# Maturing a minibinder against UPF0251 protein C0604_06870

The target is UPF0251 protein C0604_06870, from Clostridia.

Target sequence: MPRPVKWRRIAQMPDHRYFTPEGVEGKSLDENILKIEELESIRLKDLEGLDQESCATAMRVSRQTFQRIYNAAKIKVADSLINGKAIRIQGGNYTRNICLLVCENCGYEWENKVENLKEMESVRCPECGDERVDCDRRFEQDYRENPPERPGMGRGRGPGMGRGRNRRNR

Starting binder sequence: GPPAPTFKGPGAAALVAYLLSIDRDIENTPFDDLTDEDRAIKAKARRLIRQLADRYGLKVSLQ

Folding the sequences together gives this model.
Amino acid sequence: MPRPVKWRRIAQMPDHRYFTPEGVEGKSLDENILKIEELESIRLKDLEGLDQESCATAMRVSRQTFQRIYNAAKIKVADSLINGKAIRIQGGNYTRNICLLVCENCGYEWENKVENLKEMESVRCPECGDERVDCDRRFEQDYRENPPERPGMGRGRGPGMGRGRNRRNR
Amino acid sequence: GPPAPTFKGPGAAALVAYLLSIDRDIENTPFDDLTDEDRAIKAKARRLIRQLADRYGLKVSLQ
């Protein structure tokens, strides 16, 4: 039975986060808030052309969860286009990196986002408590073109995992 | 407020199709899996579809 995943994996952070209708300078605008994972759903489905199952896999969510994220994104974009609202991209529950963890003592497997792992003083198996825990590097290879924004010496291996993309690409 | 954006007829039809995919996704969700958020998004999608259809004289069939 698949475990629910609370955070969503994204491959790209946006370069621009605020969009307005033309010709509205000096006027108050209603806004739609597009979450980071909502923008990612549009990129994967509508720009990359992936099917829903592939999009869900890329974001590490269930197909049903992807559908809900994507539908929420679509309604916000449509509403802004139809009704002249700004779009502000912010917030969400996301990560650029997911590590698949395996306990070397008991073989238990679980997931965590790299950002959480970097903040922990130690990582222990949730089943047996053993400290011999490794990250399955297969998913880290998917990030080499989009490395973590904050490489860490004390987490997994190697600062600048892959290449030296800057924090915001700004 | 600023004037509402305008679309040419083919652009409005394309946006209606975009919104209809939301309605279809939720219609295809099993009843026991539907949430109140799903119902709200479906209702909003239908309001936007009707707004476009009325504005541009499009015929749209909704269940």
């Amino acid at each position: 039975m698949p475990r629910p995943v609370k955070w969503r994996r994204i491959a790209q952070m946006p370069d621009h986060r605020y969009f307005t209708p033309e010709g509205v300078e000096g006027k108050s605008l209603d806004e739609n808030i597009l979450k980071i994972e909502e923008l990612e759903s549009i990129r994967l489905k509508d720009l990359e052309g992936l099917d829903q199952e592939s999009c869900a896999t890329a974001m590490r969510v269930s197909r049903q969860t992807f559908q809900r994220i994507y539908n929420a994104a679509k309604i916000k974009v449509a509403d802004s286009l139809i009704n002249g609202k700004a779009i502000r991209i912010q917030g969400g529950n996301y990560t650029r990196n997911i590590c698949l963890l395996v306990c070397e003592n008991c073989g238990y497997e679980w997931e965590n986002k790299v950002e959480n792992l970097k903040e922990m003083e130690s990582v222990r198996c949730p089943e047996c408590g053993d400290e011999r825990v490794d990250c399955d590097r297969r998913f880290e290879q998917d990030y080499r073109e989009n490395p973590p924004e904050r490489p860490g010496m004390g987490r997994g291996r190697g600062p600048g995992m892959g290449r030296g993309r800057n924090r915001r690409n700004r | 407020g600023p004037p509402a954006p305008t679309f040419k007829g083919p652009g409005a039809a394309a946006l209606v199709a975009y919104l209809l995919s939301i309605d279809r996704d939720i219609e295809n969700t099993p009843f026991d899996d539907l949430t109140d958020e799903d119902r709200a998004i479906k209702a909003k999608a239908r309001r936007l579809i009707r707004q476009l259809a009325d504005r541009y004289g499009l015929k749209v069939s909704l269940q």

Every structure and every verdict on binding below is computed; none has been measured.

## Isoleucine 22 to aspartate

As a result of changing isoleucine 22 to aspartate in the starting binder, the first working design, predicted affinity toward the target is lost by a wide margin. Ile22 sits on the binder's first helix, against the target's Asn71, Lys74 and Ile75. With Asp22, the model no longer places the binder confidently. A likely reason is that a short, charged side chain cannot replace the greasy contact with Ile75, even with Lys74 nearby. The starting binder remains the working design.

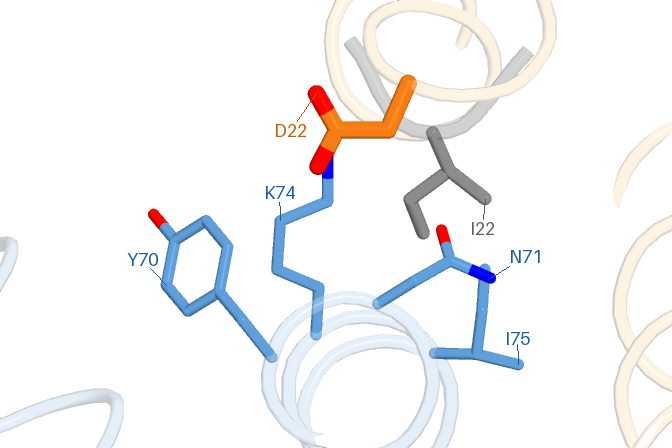
Isoleucine 22 to aspartate, with the old side chain in gray, the new one in orange and the target's Tyr70, Asn71, Lys74 and Ile75 in blue. The close-ups each come from a single predicted structure, whose polar contacts are dashed; the description keeps to bonds found in a majority of the models.

## Isoleucine 22 to methionine, aspartate 33 to glutamate, lysine 44 to methionine

Carrying isoleucine 22 to methionine, aspartate 33 to glutamate and lysine 44 to methionine together, the binder is predicted to be far worse at binding than the working design. Before the change, Ile22 covers Asn71, Lys74 and Ile75 of the target, the backbone of Asp33 hydrogen-bonds to Arg68, and Lys44 lies on Ile75 while pairing its charge with Asp79. Afterwards no reliable placement remains. Methionine 44 cannot make that charge pair, which may contribute, but three substitutions arrive at once and none can be singled out. The working design is kept.

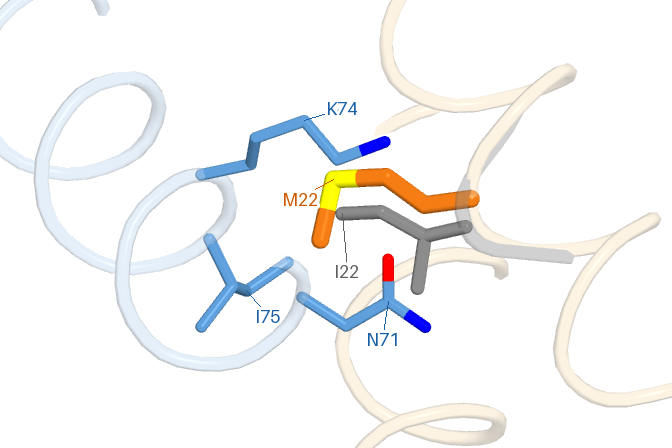
Isoleucine 22 to methionine, laid onto the earlier design's pose, with the target's Asn71, Lys74 and Ile75.

## Isoleucine 22 to methionine, arginine 55 to glutamate

Within the binder, changing isoleucine 22 to methionine and arginine 55 to glutamate sharply decreases its predicted affinity for the target. Ile22 again gives up its place against Asn71, Lys74 and Ile75. Arg55, on the second helix, only grazes the target's Ile82 beforehand, and its replacement reverses the charge. The new complex has no trustworthy pose, so the contacts cannot say which substitution does the harm. The working design does not change.

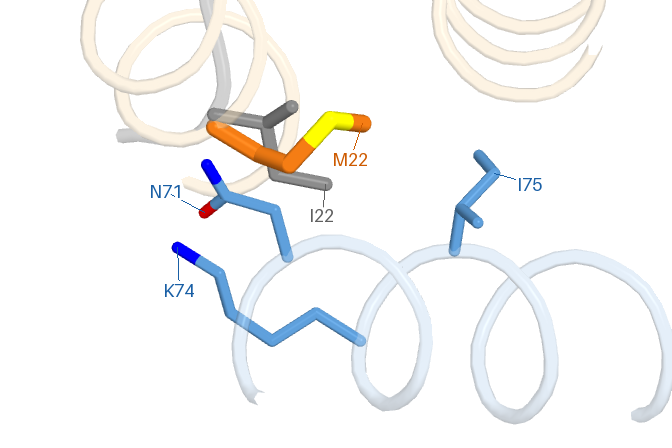
Isoleucine 22 to methionine in the paired variant, with the target's Asn71, Lys74 and Ile75.

## Aspartate 54 to glutamate

When aspartate 54 to glutamate is introduced into the working design, predicted binding is left essentially unchanged. Residue 54 is on the second helix and has no lasting contact with the target in either form. The substitution keeps the negative charge and lengthens the side chain slightly, so a neutral result is unsurprising. The binder's Pro5 loses its contact with the target's Asn83, without any clear predicted cost. The substitution is not carried forward.

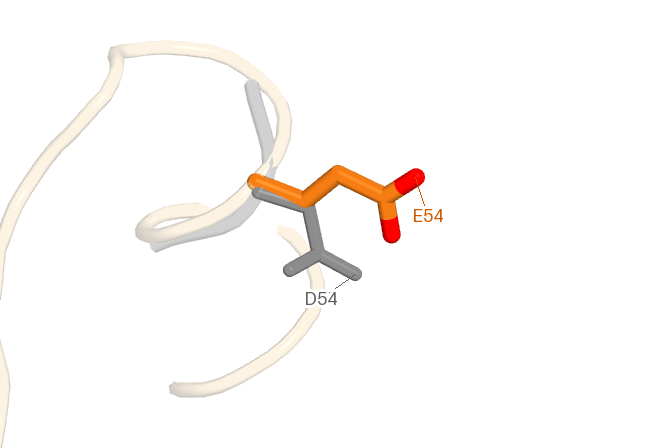
Aspartate 54 to glutamate, with no target residue close enough to be drawn.

## Phenylalanine 7 to leucine, isoleucine 22 to valine

In the variant with phenylalanine 7 to leucine and isoleucine 22 to valine, the binder's predicted hold on the target is far stronger. Phe7, in the binder's opening loop, rests on Leu81 and Ile82 of the target; Leu7 has no steady contact. Val22 still covers Asn71, Lys74 and Ile75 with a smaller greasy side chain. Pro5 also loses Asn83, and the backbone hydrogen bond from Asp25 to Gln67 disappears. The listed contacts shrink while the prediction improves, so they do not explain the gain, and the pair must share the credit. Both substitutions enter the working design.

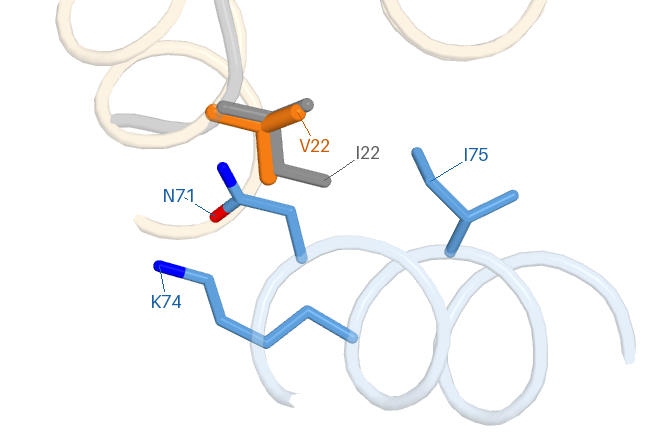
Isoleucine 22 to valine, with the target's Asn71, Lys74 and Ile75.

## Alanine 13 to arginine, glutamate 27 to serine, aspartate 33 to glutamate

Compared with the working design, the variant carrying alanine 13 to arginine, glutamate 27 to serine and aspartate 33 to glutamate is predicted to bind better. Positions 13 and 27, both on the first helix, have no steady target contact before or after. At position 33, in the loop between the helices, the backbone hydrogen bond to Arg68 survives. Glutamate keeps aspartate's charge on a longer side chain, but the contacts do not show where the gain comes from. All three substitutions are carried forward.

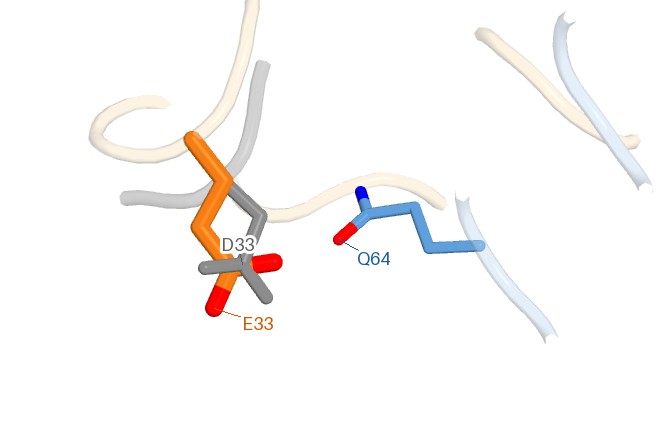
Aspartate 33 to glutamate, with the target's Gln64.

## Valine 22 to leucine, lysine 44 to tyrosine, glutamine 51 to asparagine

As a result of valine 22 to leucine, lysine 44 to tyrosine and glutamine 51 to asparagine, predicted affinity toward the target falls steeply. In the working design, Val22 covers Asn71, Lys74 and Ile75, Lys44 packs on Ile75 and Asp79 and pairs with the latter's charge, and Gln51 hydrogen-bonds to Asn83. The variant has no dependable pose. Tyrosine cannot supply lysine's positive charge, and asparagine is shorter than glutamine; either could matter, but the group leaves the cause open. The working design stands.

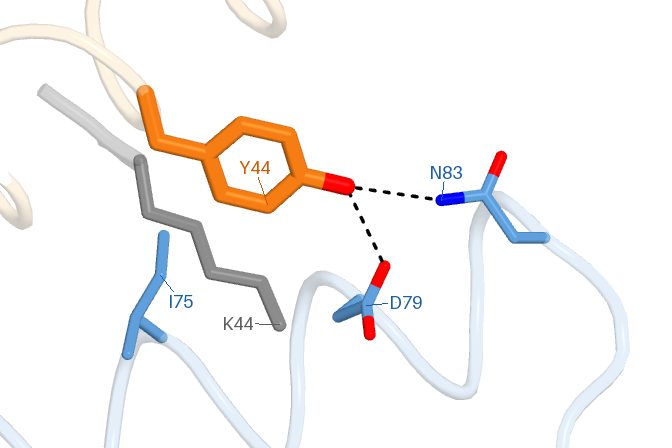
Lysine 44 to tyrosine, with the target's Ile75, Asp79 and Asn83.

## Lysine 8 to serine

Carrying lysine 8 to serine, the binder is predicted to bind better than the working design. This loop residue has no steady contact with the target as lysine or as serine. Elsewhere, the binder's Gln51 now packs on Ile82 of the target. Because this is a single substitution, the predicted gain belongs to it, but the direct contacts give no reason for it. Serine 8 joins the working design.

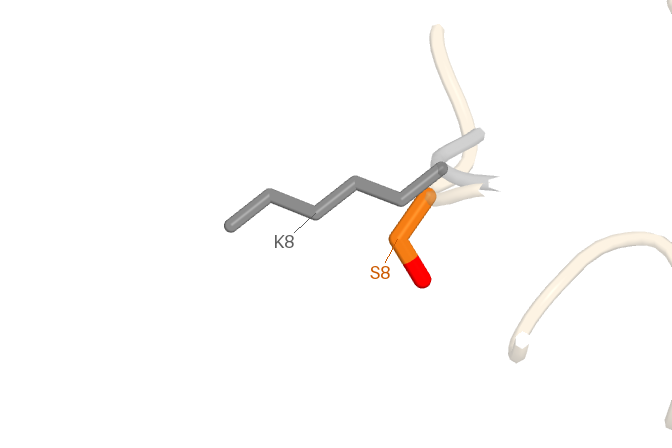
Lysine 8 to serine, with no target residue close enough to be drawn.

## Leucine 52 to tyrosine

Within the binder, changing leucine 52 to tyrosine greatly decreases its predicted affinity for the target. Both side chains, on the second helix, pack on the target's Ile82. Around them, Tyr18 loses its backbone hydrogen bond to Lys74, Asp25 its hydrogen bond to Asn71, and Gln51 its packing on Ile82. Asp25 gains a backbone hydrogen bond to Gln67, and Asp38 packs on Arg68. Tyrosine is bulkier and more polar than leucine, so it may fit this greasy spot less well. Leucine 52 stays.

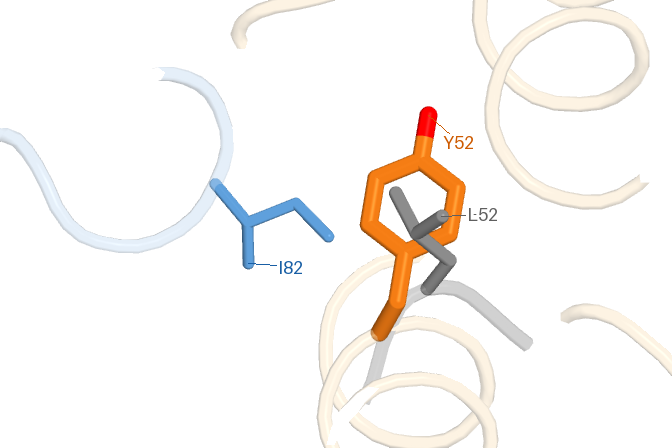
Leucine 52 to tyrosine, with the target's Ile82.

## Glycine 1 to threonine, glutamate 33 to valine, glutamine 51 to methionine

When glycine 1 to threonine, glutamate 33 to valine and glutamine 51 to methionine are introduced into the working design, predicted binding is about the same. Residue 1 has no steady target contact. Val33 loses the hydrogen bond that Glu33 makes to Gln64 but keeps the backbone one to Arg68. Met51 merely grazes Ile82 and Asn83, where Gln51 packs on the first and hydrogen-bonds to the second. Asp25 gains hydrogen bonds to Gln52 and, through its backbone, Gln67. These gains may offset the losses, though individual effects stay hidden. None of the three is adopted.

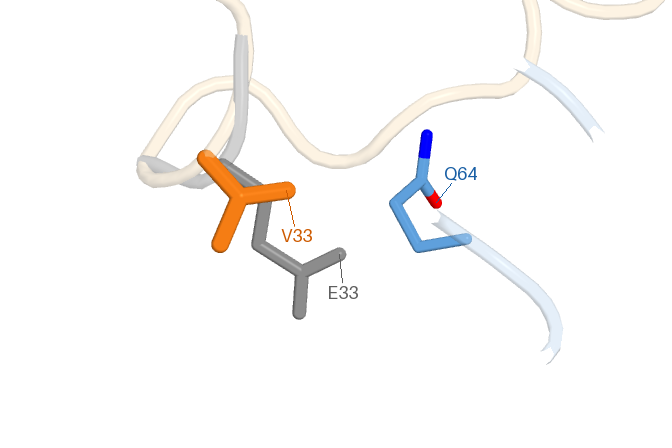
Glutamate 33 to valine, with the target's Gln64.

## Tyrosine 18 to tryptophan, valine 22 to methionine

In the variant with tyrosine 18 to tryptophan and valine 22 to methionine, the binder's predicted hold on the target is weaker. Tyr18 packs on Asp46 and Lys74 and hydrogen-bonds to Asp46. Trp18 keeps these, adds packing on Ile42 and Val77, and hydrogen-bonds to Tyr70. Met22 retains Val22's three contacts. However, Asp25 loses its packing on Gln67 and its hydrogen bond to Asn71, and Glu33 loses Gln64. The larger side chains may disturb their surroundings, but the pair cannot be separated. The working design is unchanged.

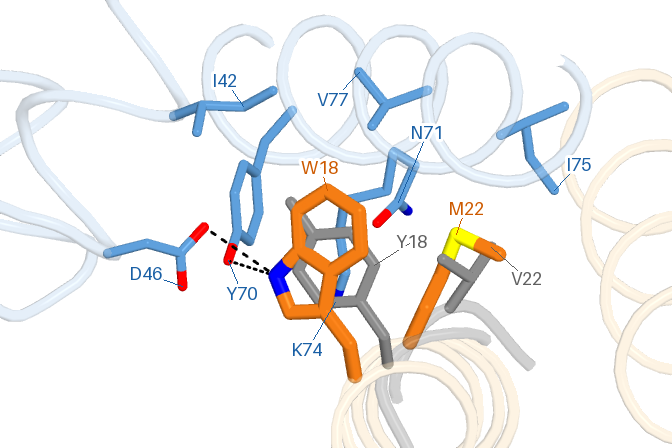
Tyrosine 18 to tryptophan and valine 22 to methionine, with the target's Ile42, Asp46, Tyr70, Asn71, Lys74, Ile75 and Val77.

## Valine 22 to isoleucine

Compared with the working design, the variant with valine 22 to isoleucine is predicted to bind worse. Isoleucine covers the same target residues, Asn71, Lys74 and Ile75, but the backbone hydrogen bond from Tyr18 to Lys74 is lost. This single substitution isolates position 22: in this context, the smaller valine is favored. Isoleucine's slightly greater bulk may be enough to upset the fit. Valine 22 is retained.

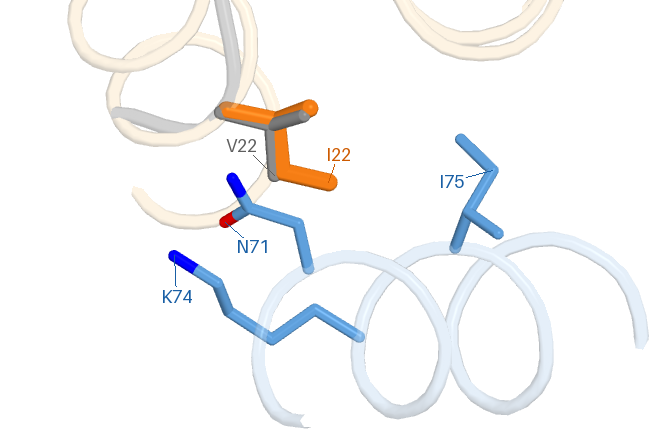
Valine 22 to isoleucine, with the target's Asn71, Lys74 and Ile75.

## Leucine 15 to valine, isoleucine 26 to leucine, leucine 48 to phenylalanine

As a result of leucine 15 to valine, isoleucine 26 to leucine and leucine 48 to phenylalanine, predicted affinity toward the target drops heavily. The shorter Val15 keeps Ile82 but loses Ala78 and Leu81. Residue 26 makes only marginal contact either way, and Phe48 still covers Ile75, Asp79 and Ile82. Val22 loses Ile75, Asp25 loses its hydrogen bond to Asn71, and Gln51 no longer packs on Ile82, while Tyr18 and Ile41 gain packing. Lost reach at position 15 may contribute, but the blame is shared. The working design remains.

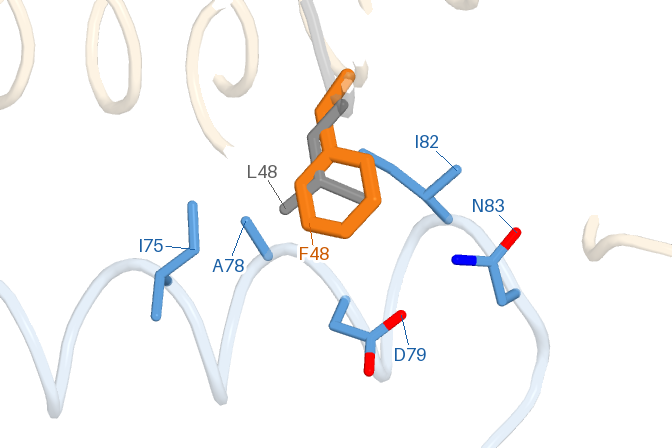
Leucine 48 to phenylalanine, with the target's Ile75, Ala78, Asp79, Ile82 and Asn83.

## Leucine 19 to aspartate, glutamate 33 to alanine

Carrying leucine 19 to aspartate and glutamate 33 to alanine, the binder is predicted to be far poorer at binding than the working design. Leu19, on the first helix, packs on the target's Ala78; Glu33 hydrogen-bonds to Gln64, and its backbone to Arg68. The variant yields no secure pose. A charged aspartate facing Ala78 is a plausible source of trouble, though the paired substitution prevents certainty. Both original residues stay.

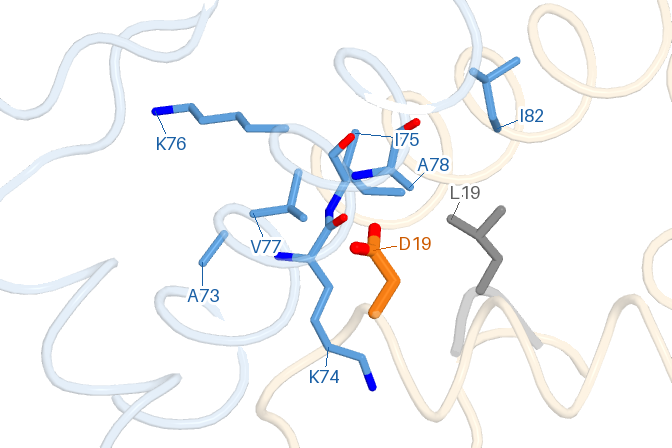
Leucine 19 to aspartate, laid onto the earlier design's pose, with the target's Ala73, Lys74, Ile75, Lys76, Val77, Ala78 and Ile82.

## Leucine 48 to valine

Within the binder, changing leucine 48 to valine strongly decreases its predicted affinity for the target. Leu48 lies on the second helix against Ile75, Asp79 and Ile82. With valine, the binder's placement becomes unreliable. Valine is still greasy but shorter, so it probably fills this site less completely. As a single substitution, this ties the large predicted loss to position 48. Leucine is kept.

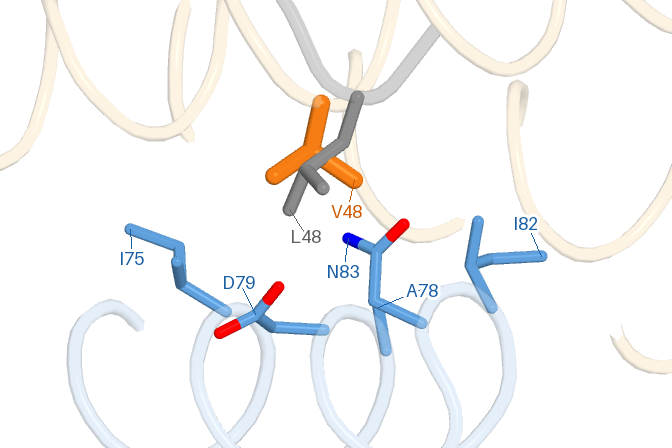
Leucine 48 to valine, with the target's Ile75, Ala78, Asp79, Ile82 and Asn83.

## Aspartate 38 to glutamate

When aspartate 38 to glutamate is introduced into the working design, predicted binding is greatly weakened. Asp38, on the second helix, forms a salt bridge with the target's Arg68. Glu38 packs on Arg68 without that salt bridge. Tyr18 also loses its hydrogen bonds to Asp46 and Lys74, and Asp25 the one to Asn71, while Tyr18 gains Ala78 and Ile41 gains Ala72. The charge is unchanged, so the longer side chain probably suits this site less well. Aspartate 38 stays.

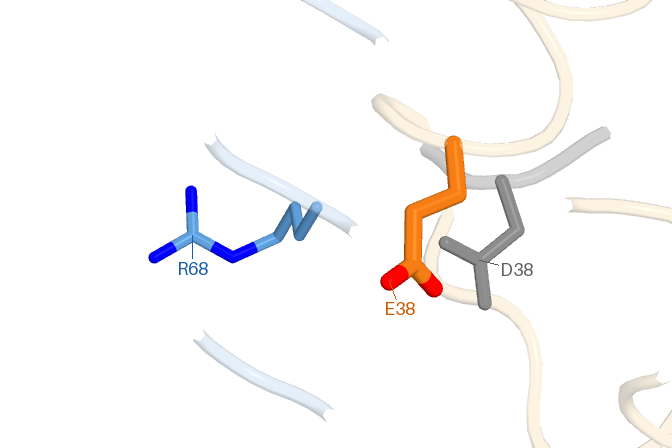
Aspartate 38 to glutamate, with the target's Arg68.

## Proline 5 to phenylalanine

In the variant with proline 5 to phenylalanine, the binder's predicted hold on the target is weaker. Pro5, in the opening loop, has no steady target contact in the working design. Phe5 packs on Leu81, but Leu15 loses its own contact with that residue. The large aromatic ring may simply displace a contact already in place. Proline 5 is kept.

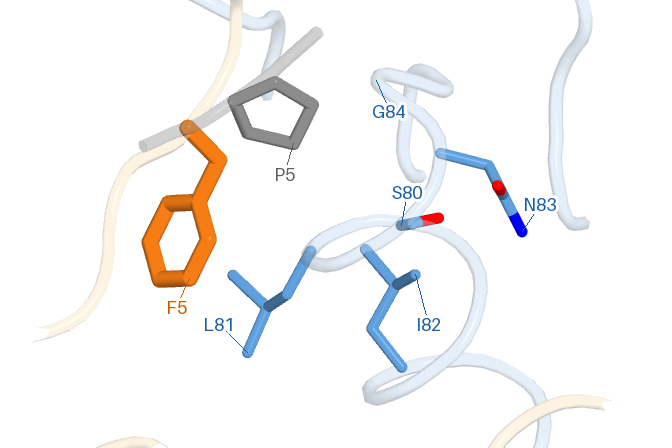
Proline 5 to phenylalanine, with the target's Ser80, Leu81, Ile82, Asn83 and Gly84.

## Isoleucine 26 to leucine

Compared with the working design, the variant with isoleucine 26 to leucine is predicted to bind worse. Both side chains barely reach the target's Asn71. Ile41 gains packing on Ala72, but Asp25 loses its hydrogen bond to Asn71 and Glu33 loses the one to Gln64. The two side chains are equally greasy and similar in size, so the difference may lie in shape. Isoleucine 26 remains.

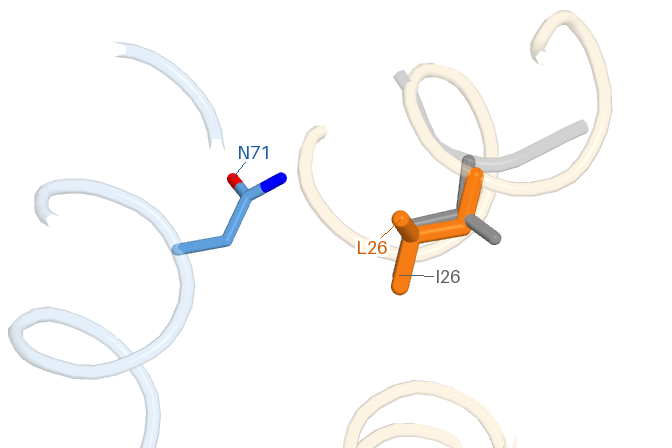
Isoleucine 26 to leucine, with the target's Asn71.

## Alanine 45 to leucine

As a result of alanine 45 to leucine, predicted affinity toward the target is lost by a wide margin. Ala45, on the second helix, only brushes the target's Ile75. Leucine leaves the binder without a confident placement. The likeliest reason is bulk: the added side chain may not fit where alanine does. The substitution is rejected, and the working design becomes the final one.

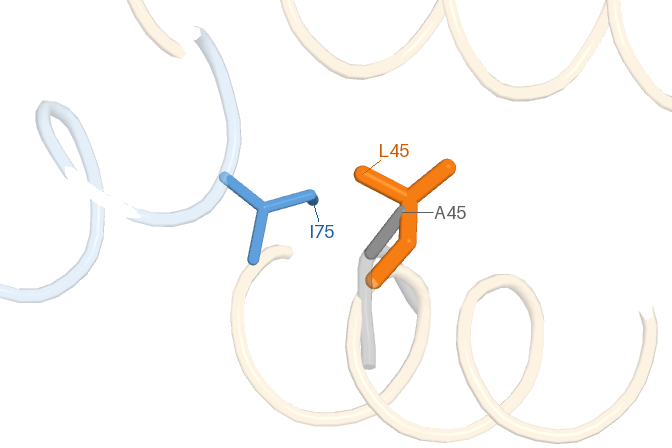
Alanine 45 to leucine, laid onto the earlier design's pose, with the target's Ile75.

## What this target wants from a binder

The best design overall is the one reached with lysine 8 to serine. It differs from the start by leucine 7, serine 8, arginine 13, valine 22, serine 27 and glutamate 33, and is predicted to bind far better.

Final binder sequence: GPPAPTLSGPGARALVAYLLSVDRDISNTPFDELTDEDRAIKAKARRLIRQLADRYGLKVSLQ

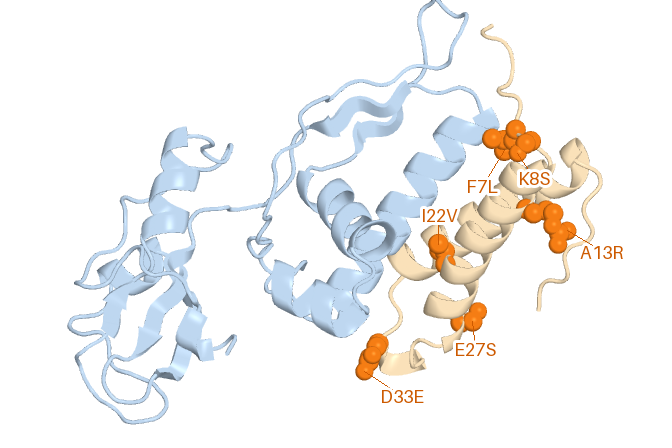
The whole final complex, with the target in pale blue, the binder in pale orange and the side chains that differ from the start as orange spheres.

The predictions favor a greasy core on two binder helices, set against the target's Ile75, Ala78, Leu81 and Ile82. Leu48 and Leu52 have the clearest support: valine at 48 and tyrosine at 52 each bring a large predicted loss alone. Leu15 and Leu19 also belong to this core, but their replacements were tried only in groups. Position 22 wants a compact greasy side chain. Valine is favored over isoleucine in the later design, while aspartate does badly in the starting one; methionine and leucine appear only in losing combinations.

Around the core, polarity matters. Asp38 is best kept, since even glutamate loses the salt bridge to Arg68. Tyr18 links to Asp46 and Lys74, and a bulkier tryptophan brings no predicted benefit in its one paired test. Lys44 packs on Ile75 and can pair with Asp79; replacing it coincides with large losses, though never alone. Glu33 and Gln51 hydrogen-bond to Gln64 and Asn83, but a combined change at both leaves predicted binding level, so these side chains look more negotiable.

The predictions also warn against adding bulk for its own sake. Leucine at 45 and phenylalanine at 5 both lose ground, and tryptophan at 18 adds contacts within a weaker variant. Residues away from the interface still deserve attention: serine 8 helps without touching the target, for reasons the contacts do not reveal. More contacts, then, are not a reliable sign of a better predicted binder.